# Fitting a helical minibinder to a nucleotidyltransferase surface

A surface crowded with aspartates poses an awkward chemical problem. Carboxylates are comfortable in water, and a binder that covers them must offer salt bridges or hydrogen bonds in return. At this site on a nucleotidyltransferase domain-containing protein from Bradyrhizobium, the acids lay among arginines and exposed hydrophobic side chains, each calling for a different kind of partner.

The target sequence: MSVMADSMHHSVDQTEALTPVAQRALDLFGHAARAAYGDGLVQLVLFGSRSRGEARSDSDIDVAVVLRNLPDRRADRDRLADLAYDAIVETSLDIQTVPVSLDEWEHPEHHTNPALIRAIKRDGVVVEADHDPRPAEQSIPFS

The starting design, a 64-residue minibinder: MTKLELALKIYERREEKFKKYYPGEDQDVEEAIDRVFAGEGAKKVFESEEEYEEVKNKVREELQ

The predicted pose of the binder on its target:
């Protein structure tokens, strides 16, 4: 957890960016992604309608997954799509993932869709991936 | 929602986003179905390997 990141871009706040159900879905996905990639996961970045405050309650959650290495993009697309199932089962919300290597994040022209990467960097919200996915105390996220 | 309905919803929404995020990349119907059903995560939805295969085949039938 970086204090510097908190001063520049706040982690997704339940009252500002996501409903409680959507936050739970993102937490489940983030835990699964961290378990699968370990230190290879650099960060998760929420983008799309939910990062712009335009989402409906049933909108999917769009997440850029910045990975230190991305040697086989199709394999990682498949892996990340599969990791969304904990969220789907518990919340009925899917996670729409975009794997991005750290190199592509730093140099969007190296990605097959540079405009997408630039838009994510411009409008996206860095999210915390280390929330515990254990059965919650059912706390309402209105602190 | 039935498991078939869930799988079709996932397929349709993921296909929509694939076209949006990866313009110019081709993904045929079987590739899109495989992504819905690939891996250990998808198998958590089903009570057995038989149910998993049955629902996957029904998705193929619906989309072909």
């Amino acid at each position: 957890m970086s204090v510097m990141a908190d001063s520049m871009h706040h982690s997704v706040d339940q009252t500002e960016a996501l409903t409680p159900v959507a936050q739970r879905a993102l937490d489940l996905f983030g835990h699964a992604a961290r378990a699968a990639y370990g230190d290879g996961l650099v960060q998760l970045v929420l983008f799309g309608s939910r990062s712009r405050g335009e989402a409906r309650s049933d909108s999917d959650i769009d997440v850029a997954v910045v990975l230190r290495n991305l040697p086989d993009r199709r394999a990682d697309r498949d892996r990340l799509a599969d990791l969304a199932y904990d969220a789907i089962v518990e919340t009925s919300l899917d996670i729409q993932t975009v794997p991005v290597s750290l190199d592509e994040w730093e140099h969007p022209e190296h990605h097959t869709n540079p405009a997408l990467i630039r838009a994510i960097k411009r409008d996206g919200v860095v999210v915390e991936a280390d929330h515990d996915p254990r059965p919650a105390e059912q706390s309402i996220p209105f602190s | 929602m039935t498991k078939l309905e869930l799988a079709l919803k996932i397929y349709e929404r993921r296909e929509e986003k694939f076209k949006k995020y990866y313009p110019g990349e081709d993904q045929d119907v079987e590739e899109a179905i495989d992504r819905v059903f690939a891996g250990e995560g998808a198998k958590k939805v089903f009570e057995s390997e038989e149910e998993y295969e049955e629902v996957k085949n029904k998705v193929r039938e619906e989309l072909q």

All structures and binding outcomes here were predicted by computer rather than measured. Each variant was built on, and compared with, the best design up to that point, called the parent. Substitutions always refer to the binder.

## The loops and their neighboring helices

G39Q added a side chain in the loop before helix 3, where glycine had only grazed target D82. Computed binding went down sharply. The glutamine also just brushed D82, while several helix 1 contacts were lost. The loop may have needed a backbone shape that glycine adopts most easily.

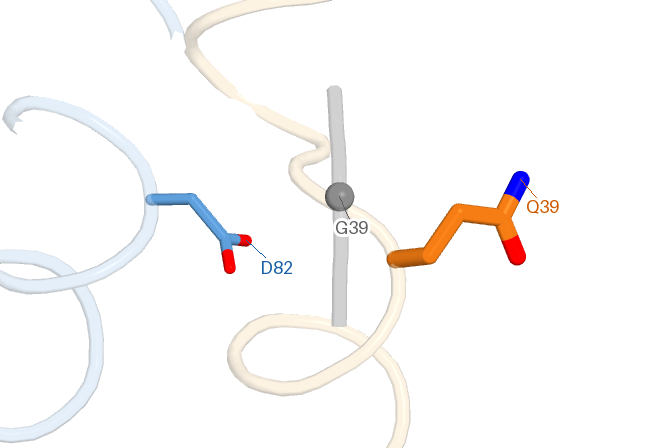
G39Q beside target D82, with the old side chain in gray, the new one in orange and the target in blue. In every panel, a dashed line is a polar contact in that particular model; the discussion ignores those that don't recur across predictions.

Y22Q+G39Y+G41H changed that glycine again, along with a loop tyrosine resting on target R77 and a helix 3 glycine whose backbone bonded to target D82. The combination was predicted to be very damaging. H41 reached target D82 and Y85, but Q22 made only glancing contacts and Y39 found no lasting partner.

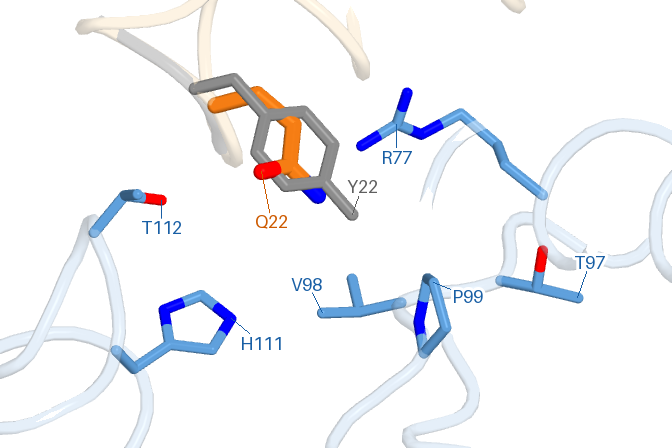
Y22Q near target R77, V98, P99 and H111.

Binder P23, in the loop after helix 1, lay at the fringe of target N113. P23K was predicted to be tolerated, with essentially no change, and was not kept. The lysine settled against N113, but that contact apparently offered little net benefit.

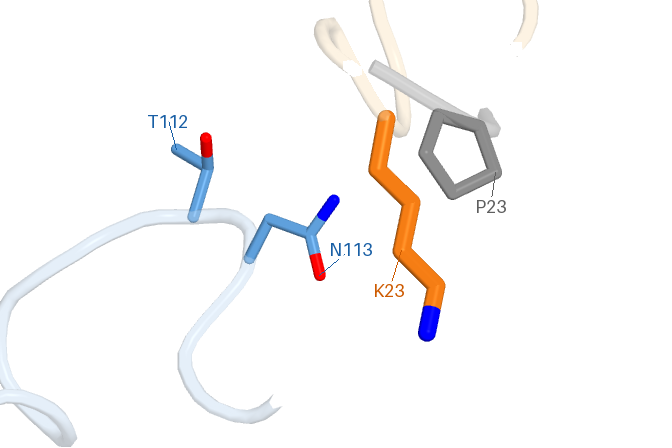
P23K beside target T112 and N113.

On helix 2, E31W replaced a glutamate that formed a salt bridge with target R74. This was predicted to destabilize the complex severely. Tryptophan lay against target D78 and hydrogen-bonded to it, which probably could not repay the lost charge pair and the contacts shed by helix 1.

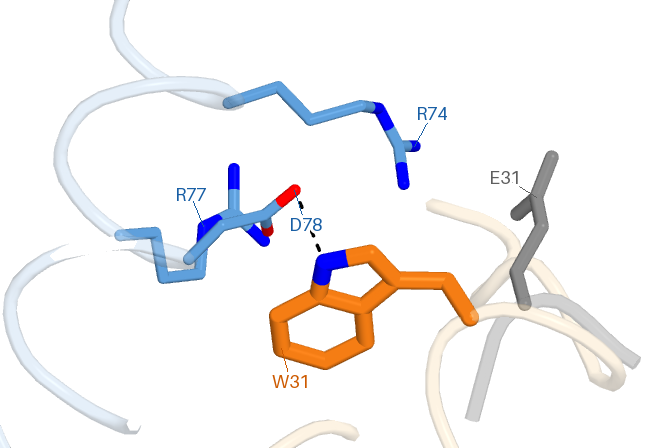
E31W among target R74, R77 and D78.

K17S+A42M+V45F altered a helix 1 lysine that paired with target D62 and touched Q96, plus two helix 3 residues lying on target Y85. Computed binding fell steeply. S17 bonded to Q96, M42 stayed on Y85 and F45 moved to target V89. Losing the D62 salt bridge was one plausible cause, and losing the backbone bond from position 42 to target D82 was another.

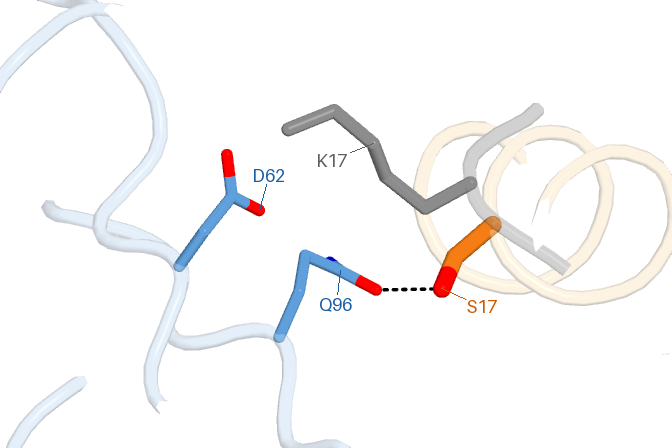
K17S next to target D62 and Q96.

E40K reversed a charge at the start of helix 3, where the backbone hydrogen-bonded to target D82. It was predicted to be damaging. Despite its complementary charge, lysine hardly met D82, and the backbone bond disappeared. Acidic residues tend to stabilize the beginning of a helix, so glutamate may have helped hold this backbone in place.

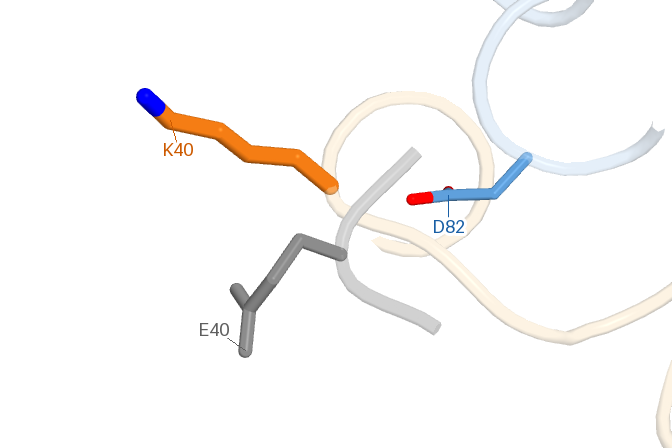
E40K beside target D82.

Y22W+G41L+A42W enlarged the residue on target R77 and two residues whose backbones bonded to target D82. Computed binding went down. W22 extended to target V98 and P99, and both L41 and W42 met target Y85, but neither kept its D82 bond. The added hydrophobic contact seemed a poor trade for those polar interactions.

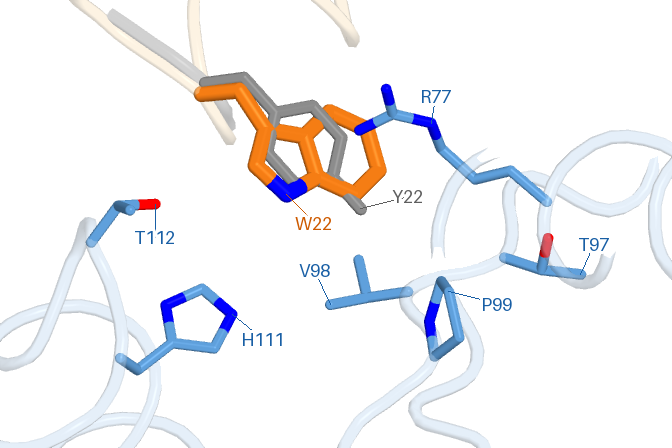
Y22W near target R77, V98 and P99.

## Charge pairs and packing across the helices

R14V+E31Q+K44E changed the binder's salt-bridge partners for target D94, R74 and D86, respectively. The set was predicted to be strongly destabilizing. The binder adopted a different orientation, with Q31 bonding to target D78 and D82 while V14 and E44 had no stable partners. The original charge pairs probably helped to align the helices.

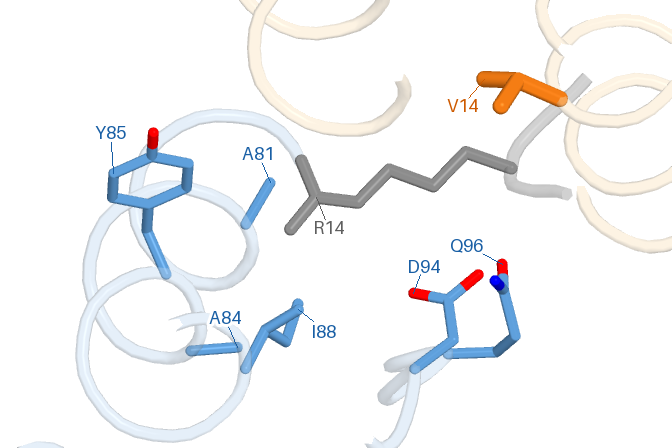
R14V with target A81, Y85 and D94.

In I10V+R35Y+E40I, the outgoing isoleucine had touched target Y85 and I88, the arginine had paired with target D78, and the glutamate's backbone had bonded to target D82. A large drop in computed binding followed. The binder shifted, with Y35 lying across target A81, Y85 and I88 while V10 and I40 disengaged. No single substitution could be blamed.

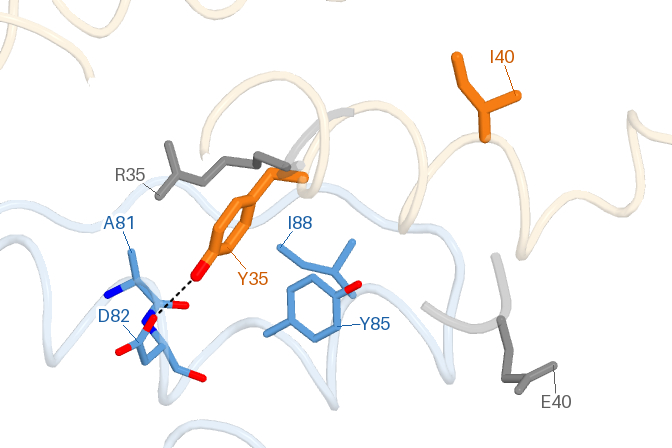
R35Y and E40I near target A81, D82, Y85 and I88, with the old binder overlaid on the new pose.

Y22H+E25Q+K44V replaced the binder loop residues that leaned on and charge-paired with target R77, as well as the lysine facing target D86. It was predicted to be highly damaging. The binder could not be placed reliably, so lost electrostatic attraction was only a possible explanation.

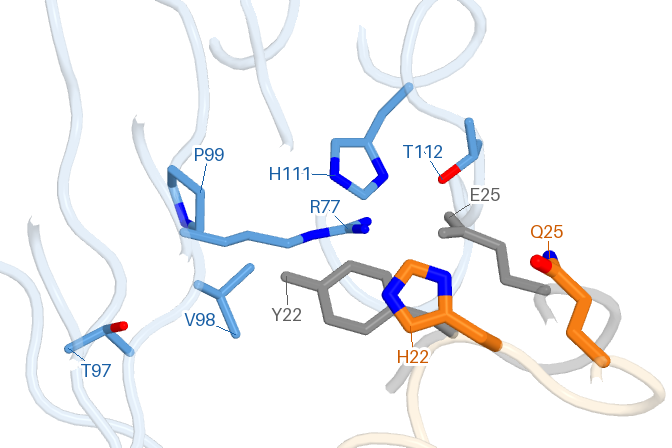
Y22H and E25Q overlaid on the parent's pose, near target R77, P99 and H111.

Binder L6 rested on target I88, R13 formed salt bridges with target D58 and D60, and K44 paired with target D86. With L6F+R13K+K44V, computed binding declined. The binder moved, F6 and V44 held no consistent contacts, and K13 only skimmed D60. Lysine preserved the charge but perhaps lacked arginine's reach and hydrogen-bonding geometry.

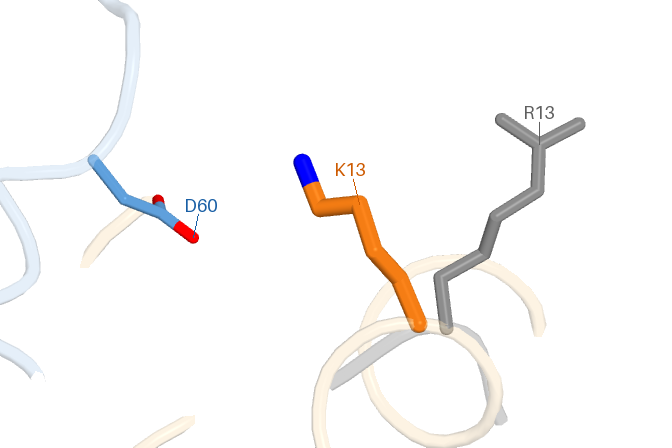
R13K beside target D60, with the old binder overlaid on the new pose.

I10N+Y22I+K44R put a polar residue where the binder met target Y85 and I88, removed the ring on target R77, and exchanged the cation facing target D86. Together they were predicted to destabilize the complex greatly. The modelled arrangement was too uncertain for contacts to explain why.

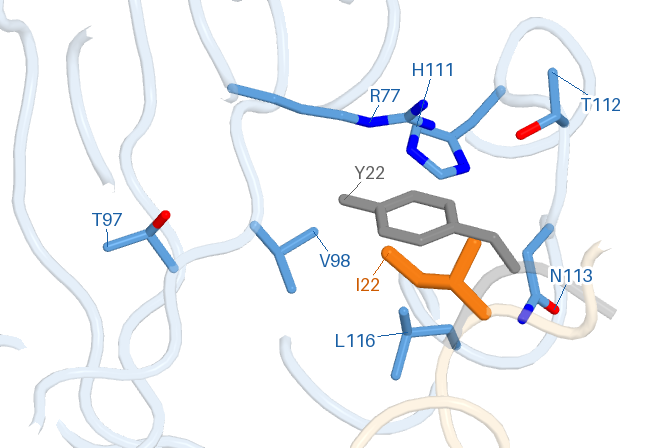
Y22I overlaid on the parent's pose, near target R77, V98 and N113.

E31L exchanged the acidic partner of target R74 for a hydrophobic residue of similar size. Computed binding went down, with leucine left at the edge of R74. Since tryptophan had also lowered it here, the carboxylate was the likely missing ingredient. The starting design was still the parent.

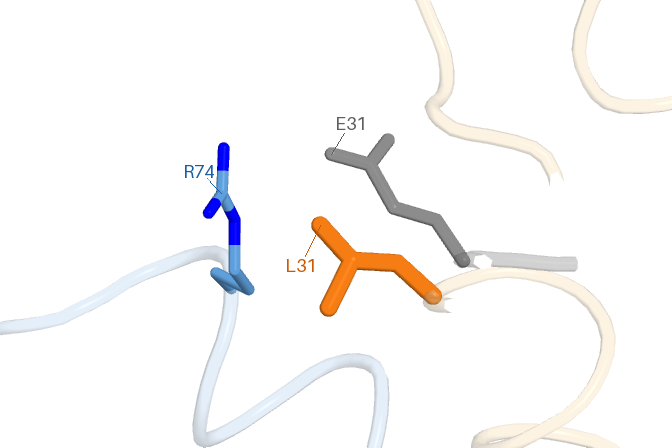
E31L beside target R74.

## The target's strands and the helix bearing A81

Y21W+R35Y+A42F touched all three binder helices. Y21 had sat against target F47, V98 and L116 while bonding to D62, R35 had paired with target D78 close to the like-charged R74, and A42 had met target D82 and Y85. The combination was predicted to be advantageous and became the parent.

W21 kept the hydrophobic contacts and spread over target D62 and Q96, Y35 lay on target R77 and A81, and F42 rested on Y85. Broader aromatic packing and relief of charge repulsion may both have helped, but no substitution was isolated. R35Y had also appeared in a variant with much lower computed binding, so its company mattered.

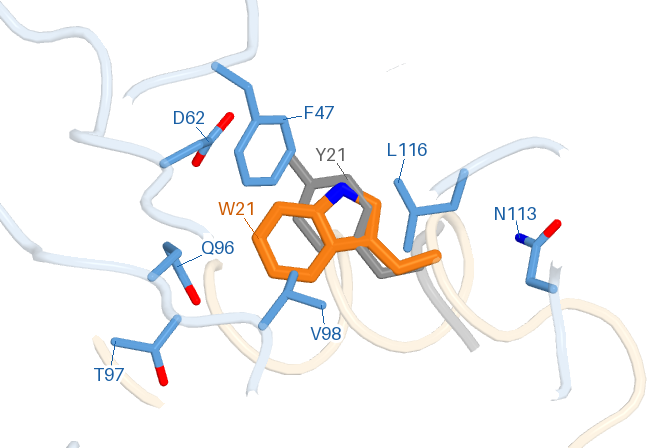
Y21W among target F47, D62, Q96, V98 and L116.

In this new parent, R14 engaged target Y85 and D94, loop residue A38 touched target D78, and K44 still paired with target D86. R14F+A38K+K44Y sent computed binding far down. No dependable binding geometry emerged, although the removal of salt-bridging side chains was a reasonable suspect.

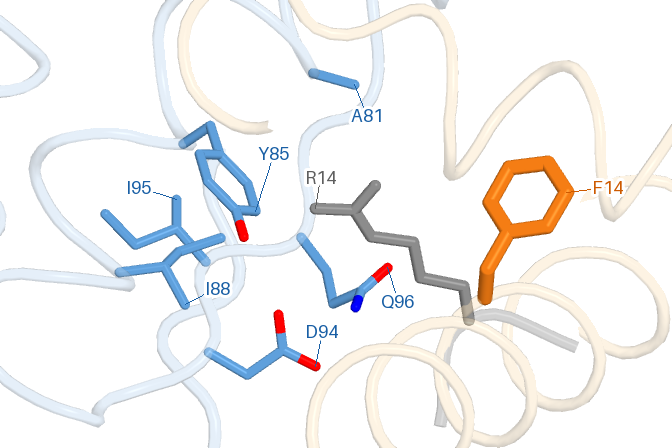
R14F near target A81, Y85, I88 and D94.

K17E reversed the charge of a helix 1 lysine that bridged target D60 and D62 and lay along Q96. It was predicted to be severely damaging. Glutamate retained only a faint contact with Q96, most likely because attraction to the aspartates had turned into repulsion.

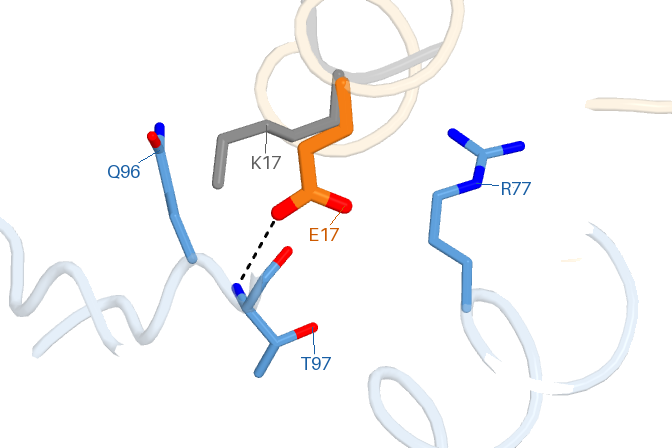
K17E near target R77, Q96 and T97, with the old binder overlaid on the new pose.

A38P placed a proline in the loop before helix 3, where alanine touched target D78. The substitution was predicted to stabilize the complex and was carried forward. Proline fitted against target D78, A81, D82 and Y85, and binder I10 and R14 regained their contacts with Y85 and A81, respectively. The ring probably filled space along the target helix while stiffening the loop in a suitable shape.

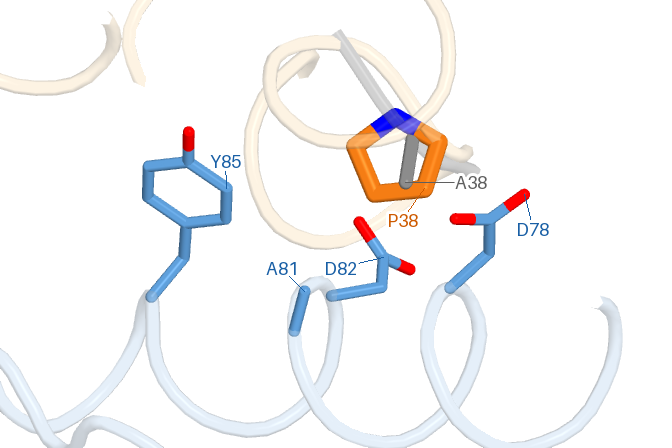
A38P against target D78, A81, D82 and Y85.

## Helix 1 opposite target Y85

On the proline-containing parent, I10W enlarged a side chain lying against target Y85. Computed binding decreased. Tryptophan reached target I88 and D94 instead, and binder R14 lost its packing on target A81 and Y85. The bulky ring may have crowded this arginine, one helical turn away.

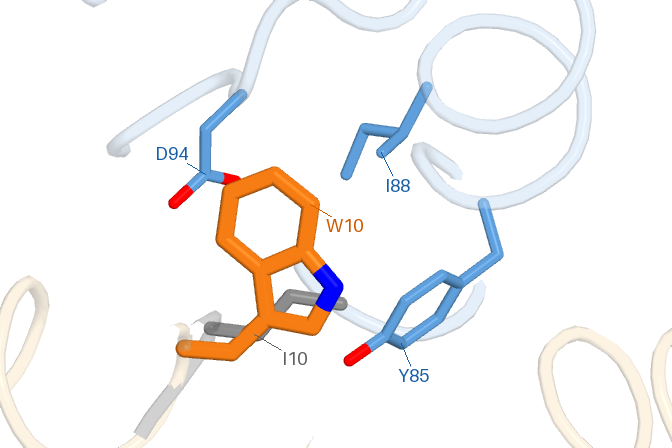
I10W near target Y85, I88 and D94.

R14I replaced that arginine, which paired with target D94 and hydrogen-bonded to target Y85 and the A81 backbone. The complex was predicted to be much less stable. Isoleucine merely brushed target Q96, and binder F18, Y22 and E25 lost their hold on target R77. A short nonpolar side chain presumably could not replace arginine's long polar reach, consistent with the valine and phenylalanine variants.

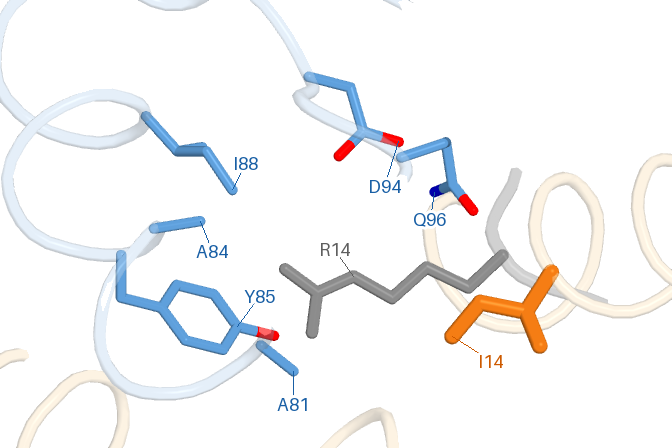
R14I with target A81, Y85, D94 and Q96.

## What this surface asks of a binder

The best design was Y21W+R35Y+A38P+A42F, with a confidently modelled interface and computed binding far above that of the start.

Its sequence: MTKLELALKIYERREEKFKKWYPGEDQDVEEAIDYVFPGEGFKKVFESEEEYEEVKNKVREELQ

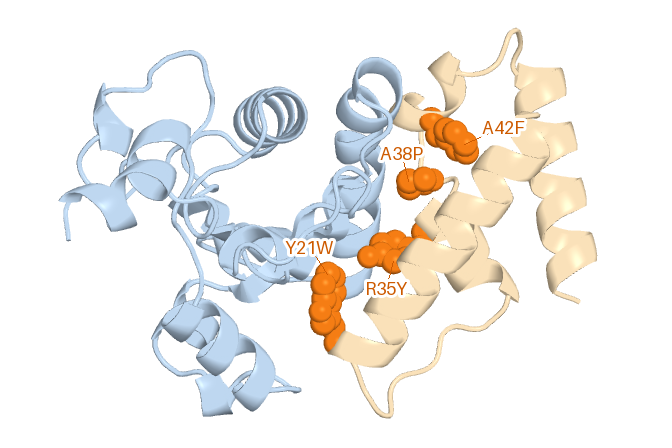
The final complex, with the target in pale blue, the binder in pale orange and side chains that differ from the start as orange spheres.

The predictions favored charges matched to their local partners: binder R14 for target D94, K17 for target D62, and E31 for target R74, each supported by single substitutions. Binder R13, E25 and K44 paired with target D60, R77 and D86, though they were changed only in combinations.

Between these charge pairs, the predictions favored well-placed rings. Proline suited binder position 38, against the target helix. Tryptophan at 21 by target F47, V98 and L116, tyrosine at 35 on target R77 and A81, and phenylalanine at 42 on target Y85 were favored as a group.

They also favored keeping binder G39, E40 and G41, whose backbones bonded to target D82 in the final model. The changes to avoid, by these predictions, were adding side chains to those glycines, placing lysine at 40, crowding position 10, and neutralizing or reversing a paired charge.